# Designing an antibody Fv against an HNH endonuclease

Our target is an HNH endonuclease from Aurantimonadaceae: MARKNRDESWLADEEAERAPPEPCWLCGRPLGKTVDRFHPIPKSRGGKDTVPVHPICRETIDANFTASELVRHAESGTPLTDNETVARFVKWVSGKPADFHSATKTGR

We start from this Fv, numbered sequentially along each chain: VH: EVQLVQSGAEVKKPGSSVKVSCKASGGSFRVYGISWVRQAPGQGLEWMGGIIPYNGKTNYAQKFQGRVTITADESTSTAYMELSSLRSEDTAVYYCARVGNFQTVYEFTSWGQGTLVTVSS VL: NFMLTQPHSVSESPGKTVTISCTRSSGSIDSSYLYWYQQRPGSAPTTVIYRGSIRPSGVPDRFSGSIDSSSNSASLTISGLKTEDEADYYCQSYDSSLKSVVFGGGTKLTVL

In silico complex, binder last:
Amino acid sequence: MARKNRDESWLADEEAERAPPEPCWLCGRPLGKTVDRFHPIPKSRGGKDTVPVHPICRETIDANFTASELVRHAESGTPLTDNETVARFVKWVSGKPADFHSATKTGR
Amino acid sequence: EVQLVQSGAEVKKPGSSVKVSCKASGGSFRVYGISWVRQAPGQGLEWMGGIIPYNGKTNYAQKFQGRVTITADESTSTAYMELSSLRSEDTAVYYCARVGNFQTVYEFTSWGQGTLVTVSS
Amino acid sequence: NFMLTQPHSVSESPGKTVTISCTRSSGSIDSSYLYWYQQRPGSAPTTVIYRGSIRPSGVPDRFSGSIDSSSNSASLTISGLKTEDEADYYCQSYDSSLKSVVFGGGTKLTVL
């Protein structure tokens, strides 16, 4: 018996009707259909907690921060938008639909 | 989906301390910050400070430095704010608010119901 | 450090549009760190705008936020005013050098 079929969300109405989810951890826009899980403290540095992000936001974080930089932001309590490229990205996507996806910008 | 439930109203005497609790439910506690904001009667919102539960890092507004202590207990998903050396001017509603991500203590996404603290002799 | 200045009060009739300003005293206003809260009498604040212009789920689309770099200000605009919009409104930003939250003084909106 394939348990994967019983665990699929097509059996539960509440996934389709879940109202105010957490916003994207990076950009603050409402989340769409596709949601990535990001580790703000990297797994390689012992991070176990995840936060929801848009795929494009996840790609932007991955392209612009090393694991050491992410740890420094977490330890100091400083936002990733202190990075100019990421700040411009967040401003740029602020008017885009939740499932918007485009080529990821890189910077430094 | 995140709910913040605060402890009940308190009446305190000048010179004493108060400790207000804020229990979070409906989301991860460690990776989202908690801030404390107060509002005296007829006045605006005043930020007191915040905490990142992941490592206990705190930031305090200069006005409250030395009188406020903010802590978090991951095992109960509860943050606490303690204000010492109370004066009548500390009479206010005290709010906790969840921060949108833990690297900041300033992007408030959910608010507790508020706790009235009355300081009177 | 900087201040955020809001008008003390504004009023407008049902069905009309009101704009509440929030002017930053020094340094450039930054949409990445600009938020708006609504507080109805006797209630906790609620977030109506994130990051300059983003509406949380459940906030009516008649609420909008904008930034004007030339006047170094943010605006909350409420169109189609309803009596339920009568509330106090606060803008808020962040001072990264002090790691401190800065609130505007608040604006009382009266719907007449």

Every structure and outcome here is a computed prediction, untested by experiment.

## The target's acidic residues

In the heavy-chain R98->Y variant, predicted recognition of the target is poorer than in the starting design. R98, at the base of CDR-H3, forms a salt bridge with target E22. Tyrosine has no positive charge to offer, which probably explains the loss, although the variant cannot be placed on the target with confidence. We keep the arginine.

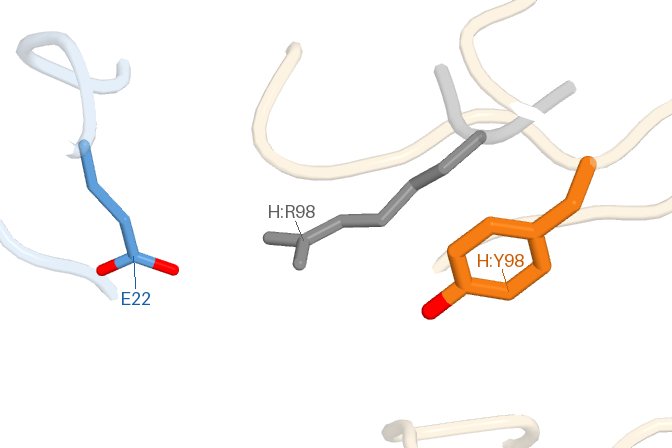
Heavy-chain R98->Y beside target E22, with the old side chain in gray, the new one in orange and the target in blue. Dashes in these pictures mark polar contacts in a single prediction; the discussion ignores those that don't recur across predictions.

For the heavy-chain R30->K variant, predicted affinity falls relative to the starting design. This CDR-H1 arginine pairs with target D49. You might expect lysine to do the same job, since it keeps the charge, but the modelled complex is too uncertain to tell us what changes. The starting design stands.

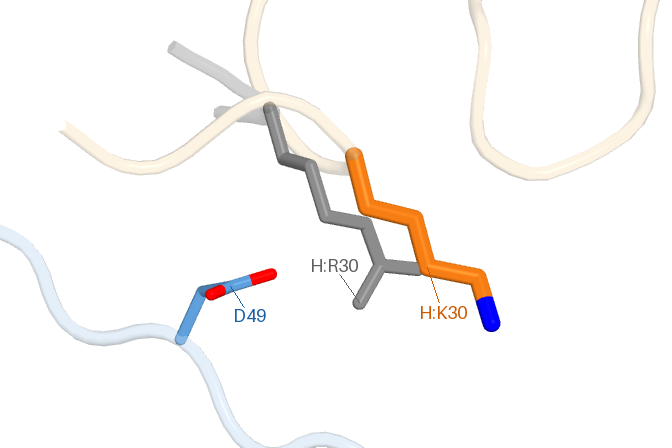
Heavy-chain R30->K beside target D49.

## The heavy-chain loops around target W25

Next we assess heavy-chain N101->I, and its predicted binding is about on par with that of the starting design. N101, in CDR-H3, rests against target W25 and hydrogen-bonds to its backbone. Isoleucine gives up that bond and only grazes target W25 and L26. The bond therefore seems dispensable, but with nothing gained, we stay with asparagine.

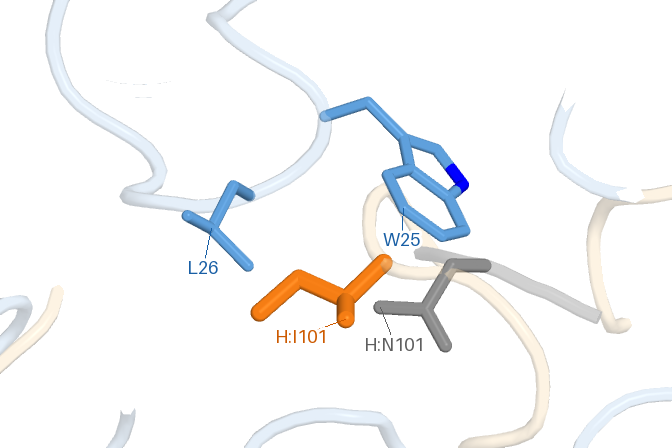
Heavy-chain N101->I near target W25 and L26.

Now take three heavy-chain mutations together: R30->K, Y54->I and Q103->Y. This variant is predicted to bind far more tightly than the starting design. K30 keeps the salt bridge to target D49 and also lies against that residue. In CDR-H2, I54 touches target I41 and A74, as the tyrosine does. In CDR-H3, Q103 contacts target W25, T78, P79 and L80, with a backbone hydrogen bond to T78, whereas Y103 spreads across target W25, H73, A74, G77 and T78.

A broad aromatic ring plausibly suits that surface, but we can't assign the credit to any one mutation. Notice that R30->K, unfavorable alone, is at least tolerated in this company. All three go forward in the best design so far.

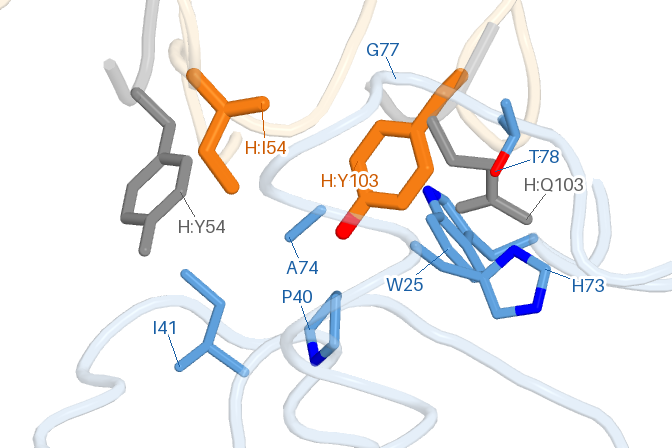
Heavy-chain Q103->Y and Y54->I among target W25, P40, I41, H73, A74, G77 and T78.

To that design we add heavy-chain I54->L, G100->Y and N101->S. If I had to sum up the prediction, it'd be much worse. Beforehand, I54 touches target I41 and A74, N101 leans on target W25, and G100 skims target P23, C24 and W25. Afterward, we have no reliable arrangement to inspect. I suspect tyrosine is too bulky for the glycine's place, though either companion could contribute. We keep none of them.

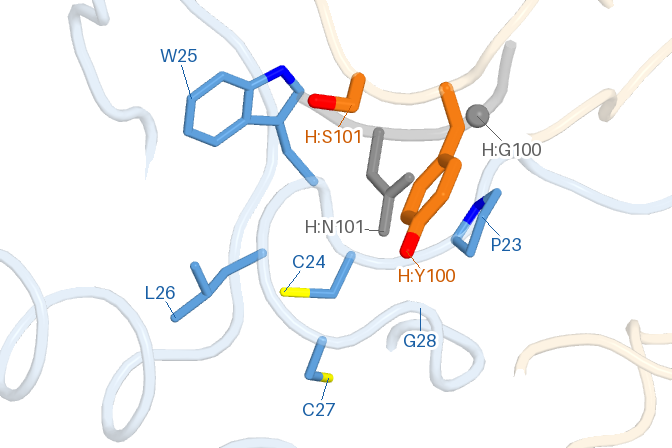
Heavy-chain G100->Y and N101->S along target P23 through G28.

With heavy-chain G100->A alone, the predicted grip on the target loosens sharply. Alanine makes only glancing contact with target W25, while contacts around it rearrange: heavy-chain F102 trades target P79 for P40 and A74, and heavy-chain I54 loses target A74. That is a lot of disturbance for one methyl group, and it suggests the loop needs glycine's small size or backbone freedom. G100 stays.

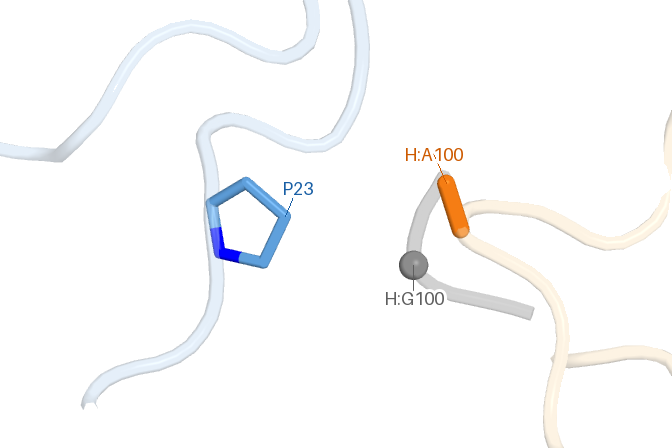
Heavy-chain G100->A near target P23.

## The light-chain side

In the light-chain I54->S variant, predicted recognition is poorer than in the best design so far. This CDR-L2 isoleucine sits against target R29 and S94. Serine replaces that packing with a hydrogen bond to the backbone of target S94. A polar group has to shed water to make such a bond, so the trade may not repay the lost nonpolar contact. We retain isoleucine.

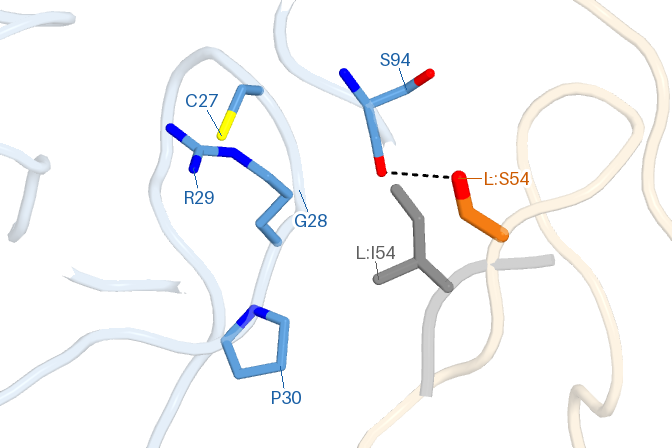
Light-chain I54->S with target C27 through P30 and S94.

For the light-chain S32->E variant, computed affinity rises relative to the best design so far. S32, in CDR-L1, just brushes target K91, and the glutamate has no lasting contact with the target, so the contacts don't explain the gain. Longer-range attraction to that lysine is one possibility. We carry E32 forward.

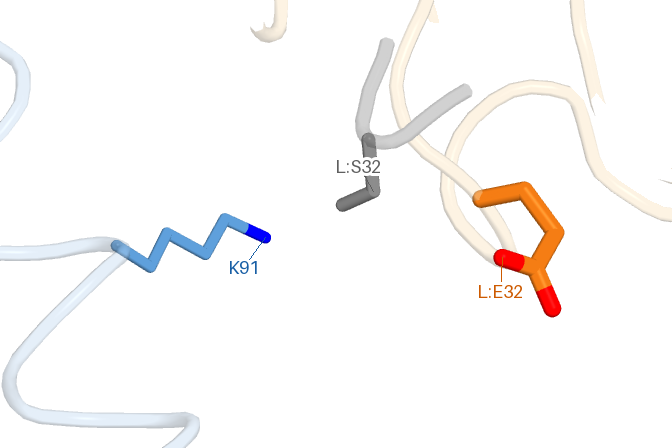
Light-chain S32->E near target K91.

## Across the heavy-chain surface

We turn to heavy-chain V31->F, whose predicted binding is stronger than that of the best design so far. The valine, in CDR-H1, reaches only target P40. Phenylalanine reaches target W25, P40, I41, D49 and V51, and its backbone hydrogen-bonds to W25. The larger ring appears to fill a mostly hydrophobic patch, enough to outweigh the hydrogen bonds lost from heavy-chain S28 to target T50 and from heavy-chain N55 to target S76. F31 joins the design.

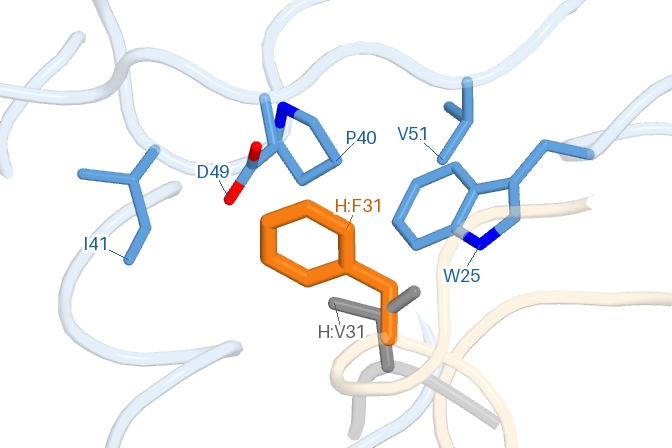
Heavy-chain V31->F among target W25, P40, I41, D49 and V51.

The heavy-chain K57->S variant is expected to bind about as tightly as the best design so far. K57, in CDR-H2, donates a hydrogen bond to the backbone of target S76, and the shorter serine makes no consistent contact. Apparently this bond from a flexible side chain is worth little. We leave the lysine in place.

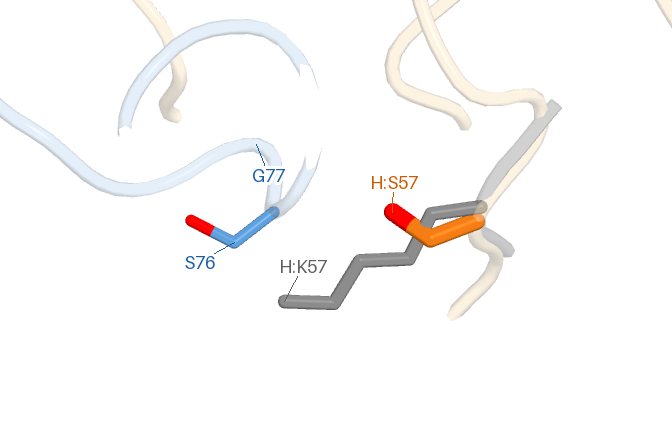
Heavy-chain K57->S beside target S76 and G77.

What about heavy-chain T104->S? In a word, the prediction is worse. This CDR-H3 threonine rests on target P79, while serine, with the same hydroxyl but no methyl group, fails to hold the contact. The methyl may supply useful packing or help shape the loop. T104 remains.

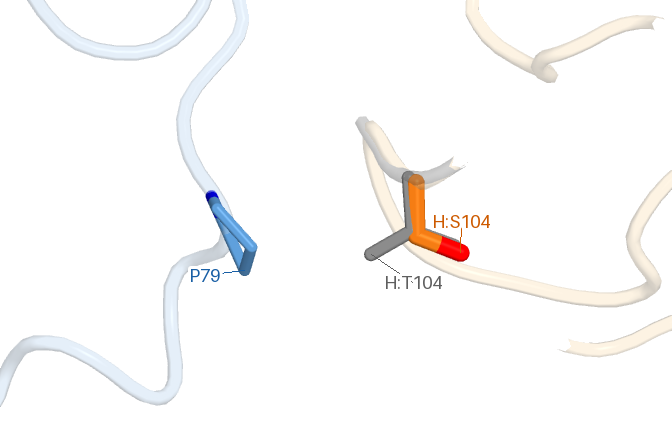
Heavy-chain T104->S beside target P79.

## Target G28 and the wider interface

The next variant combines heavy-chain Y103->I with light-chain Y33->F and Y50->N, and its modelled grip loosens greatly. Heavy-chain Y103 covers target W25, H73, A74, G77 and T78, whereas isoleucine scarcely reaches G77. In the light chain, position 33 loses its faint contact with target V90 and K91, and framework position 50 goes from lying against target G28 to grazing it. Losing the rings at 103 and 50 looks costly, but we can't separate the effects. All three mutations are dropped.

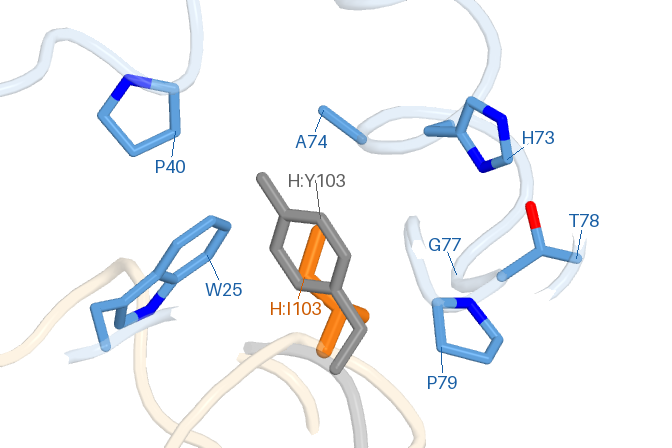
Heavy-chain Y103->I among target W25, H73, A74, G77 and T78.

In the light-chain P56->W variant, predicted recognition is far poorer than in the best design so far. This CDR-L2 proline hardly meets target P30, while tryptophan lies against target P20, P23 and P30. Elsewhere, though, light-chain R51 loses its hydrogen bond to the backbone of target L26, and heavy-chain I52 and T104 lose target G77 and P79, respectively. My reading is that the bulky ring gains local contact at the expense of the overall fit. We keep proline.

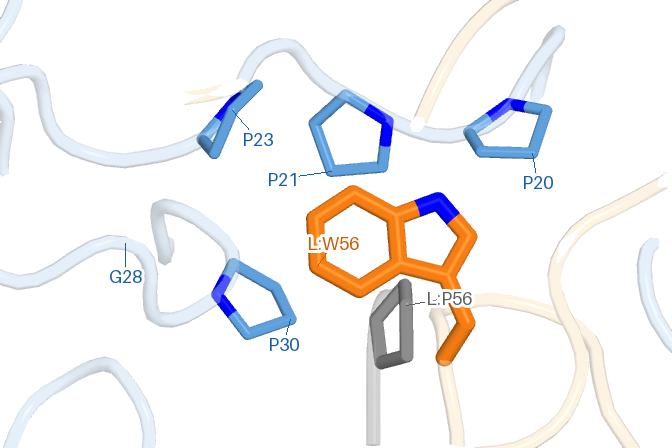
Light-chain P56->W near target P20, P21, P23, G28 and P30.

For light-chain Y50->S, predicted affinity falls steeply relative to the best design so far. The tyrosine lies on target G28, where the absence of a side chain lets a ring approach the backbone. Serine loses this contact, and the antibody shifts on the target, with heavy-chain I52 leaving target G77 and heavy-chain I54 leaving target I41. So this framework tyrosine probably helps seat the whole Fv, and it stays.

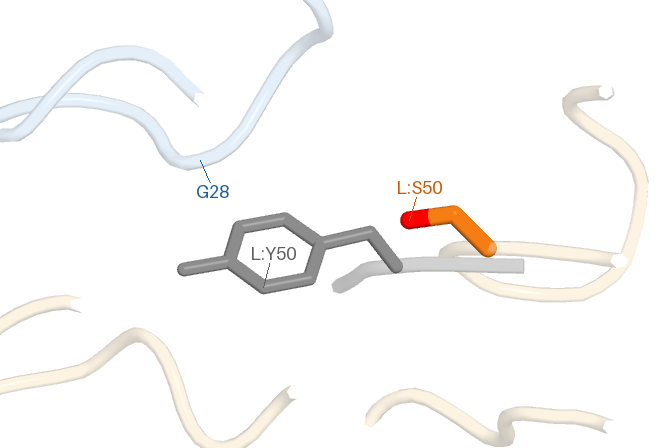
Light-chain Y50->S beside target G28.

Now we assess heavy-chain K30->I together with light-chain Y33->I and Y50->F, and computed binding is far weaker than that of the best design so far. Heavy-chain I30 cannot form the salt bridge to target D49, and light-chain I33 makes no persistent contact. Light-chain F50 still covers target G28, although its neighbor R51 loses the hydrogen bond to target L26. The missing charge pair is a reasonable suspect, but this variant doesn't isolate it. None of these goes forward.

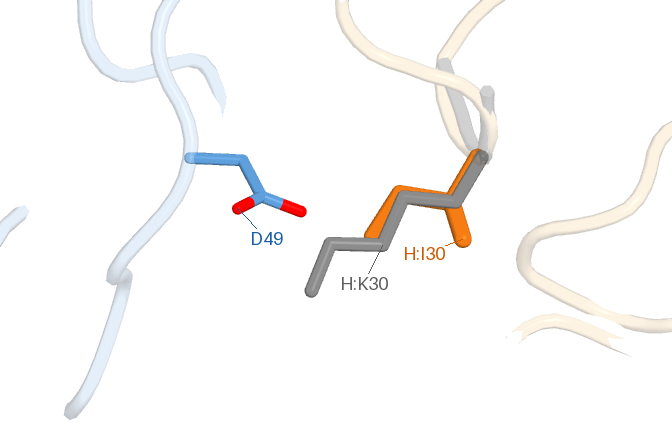
Heavy-chain K30->I beside target D49.

## CDR-H3 beside target C24 and W25

The heavy-chain N101->V variant is predicted to bind more tightly than the best design so far. At this stage, N101 hydrogen-bonds to the backbone of target C24 and W25 and rests against W25. Valine keeps only the packing. Meanwhile, heavy-chain N55 moves its hydrogen bond from the backbone of target E75 to that of A74, and heavy-chain T104 loses target P79.

These contacts don't readily explain a gain. Perhaps a compact nonpolar side chain is easier to bury here than an amide. Recall that isoleucine comes out about even in the starting design, so size, the surrounding mutations or both may matter. We keep V101.

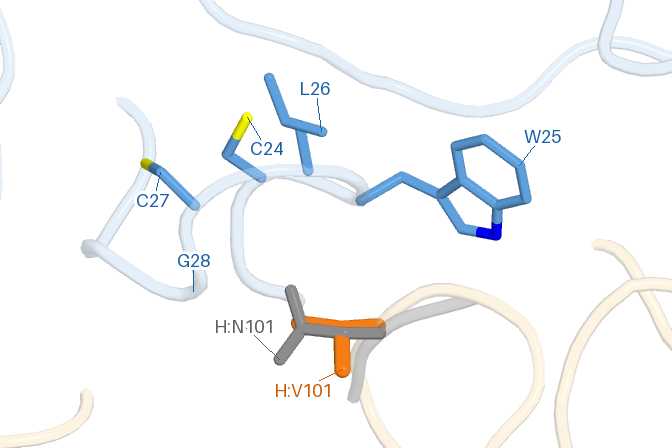
Heavy-chain N101->V along target C24 through G28.

## The interface as a whole

That variant is our best overall, and it is predicted to bind far better than the start. It carries heavy-chain R30->K, V31->F, Y54->I, N101->V and Q103->Y, plus light-chain S32->E.

Here is its sequence: VH: EVQLVQSGAEVKKPGSSVKVSCKASGGSFKFYGISWVRQAPGQGLEWMGGIIPINGKTNYAQKFQGRVTITADESTSTAYMELSSLRSEDTAVYYCARVGVFYTVYEFTSWGQGTLVTVSS VL: NFMLTQPHSVSESPGKTVTISCTRSSGSIDSEYLYWYQQRPGSAPTTVIYRGSIRPSGVPDRFSGSIDSSSNSASLTISGLKTEDEADYYCQSYDSSLKSVVFGGGTKLTVL

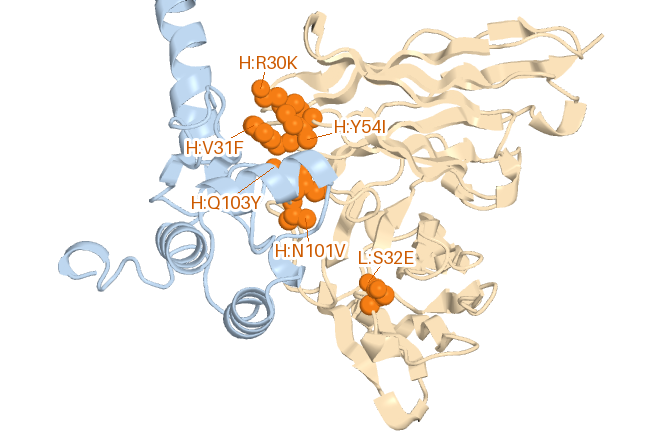
The whole final complex, with the target in pale blue, the antibody in pale orange and the side chains that differ from the start as orange spheres.

So what does this target want? The predictions favor aromatic and nonpolar side chains around target W25, supplied by heavy-chain F31, Y32, V101, F102 and Y103. F31 extends that cluster toward target P40, I41 and V51, and Y103 extends it toward target H73 and T78. Within CDR-H3, they also favor glycine at 100 and threonine over serine at 104, and they pair positive charges at heavy-chain 30 and 98 with target D49 and E22.

On the light chain, they favor an aromatic ring at 50 over target G28, isoleucine at 54 against target R29, and glutamate at 32, with R51 hydrogen-bonding to the backbone of target L26 and C27.

They argue against removing those positive charges, enlarging heavy-chain G100, putting tryptophan at light-chain 56, or replacing well-packed side chains with small polar ones. Above all, they favor mutations that preserve the overall fit, because a new contact or hydrogen bond does not by itself bring stronger predicted binding.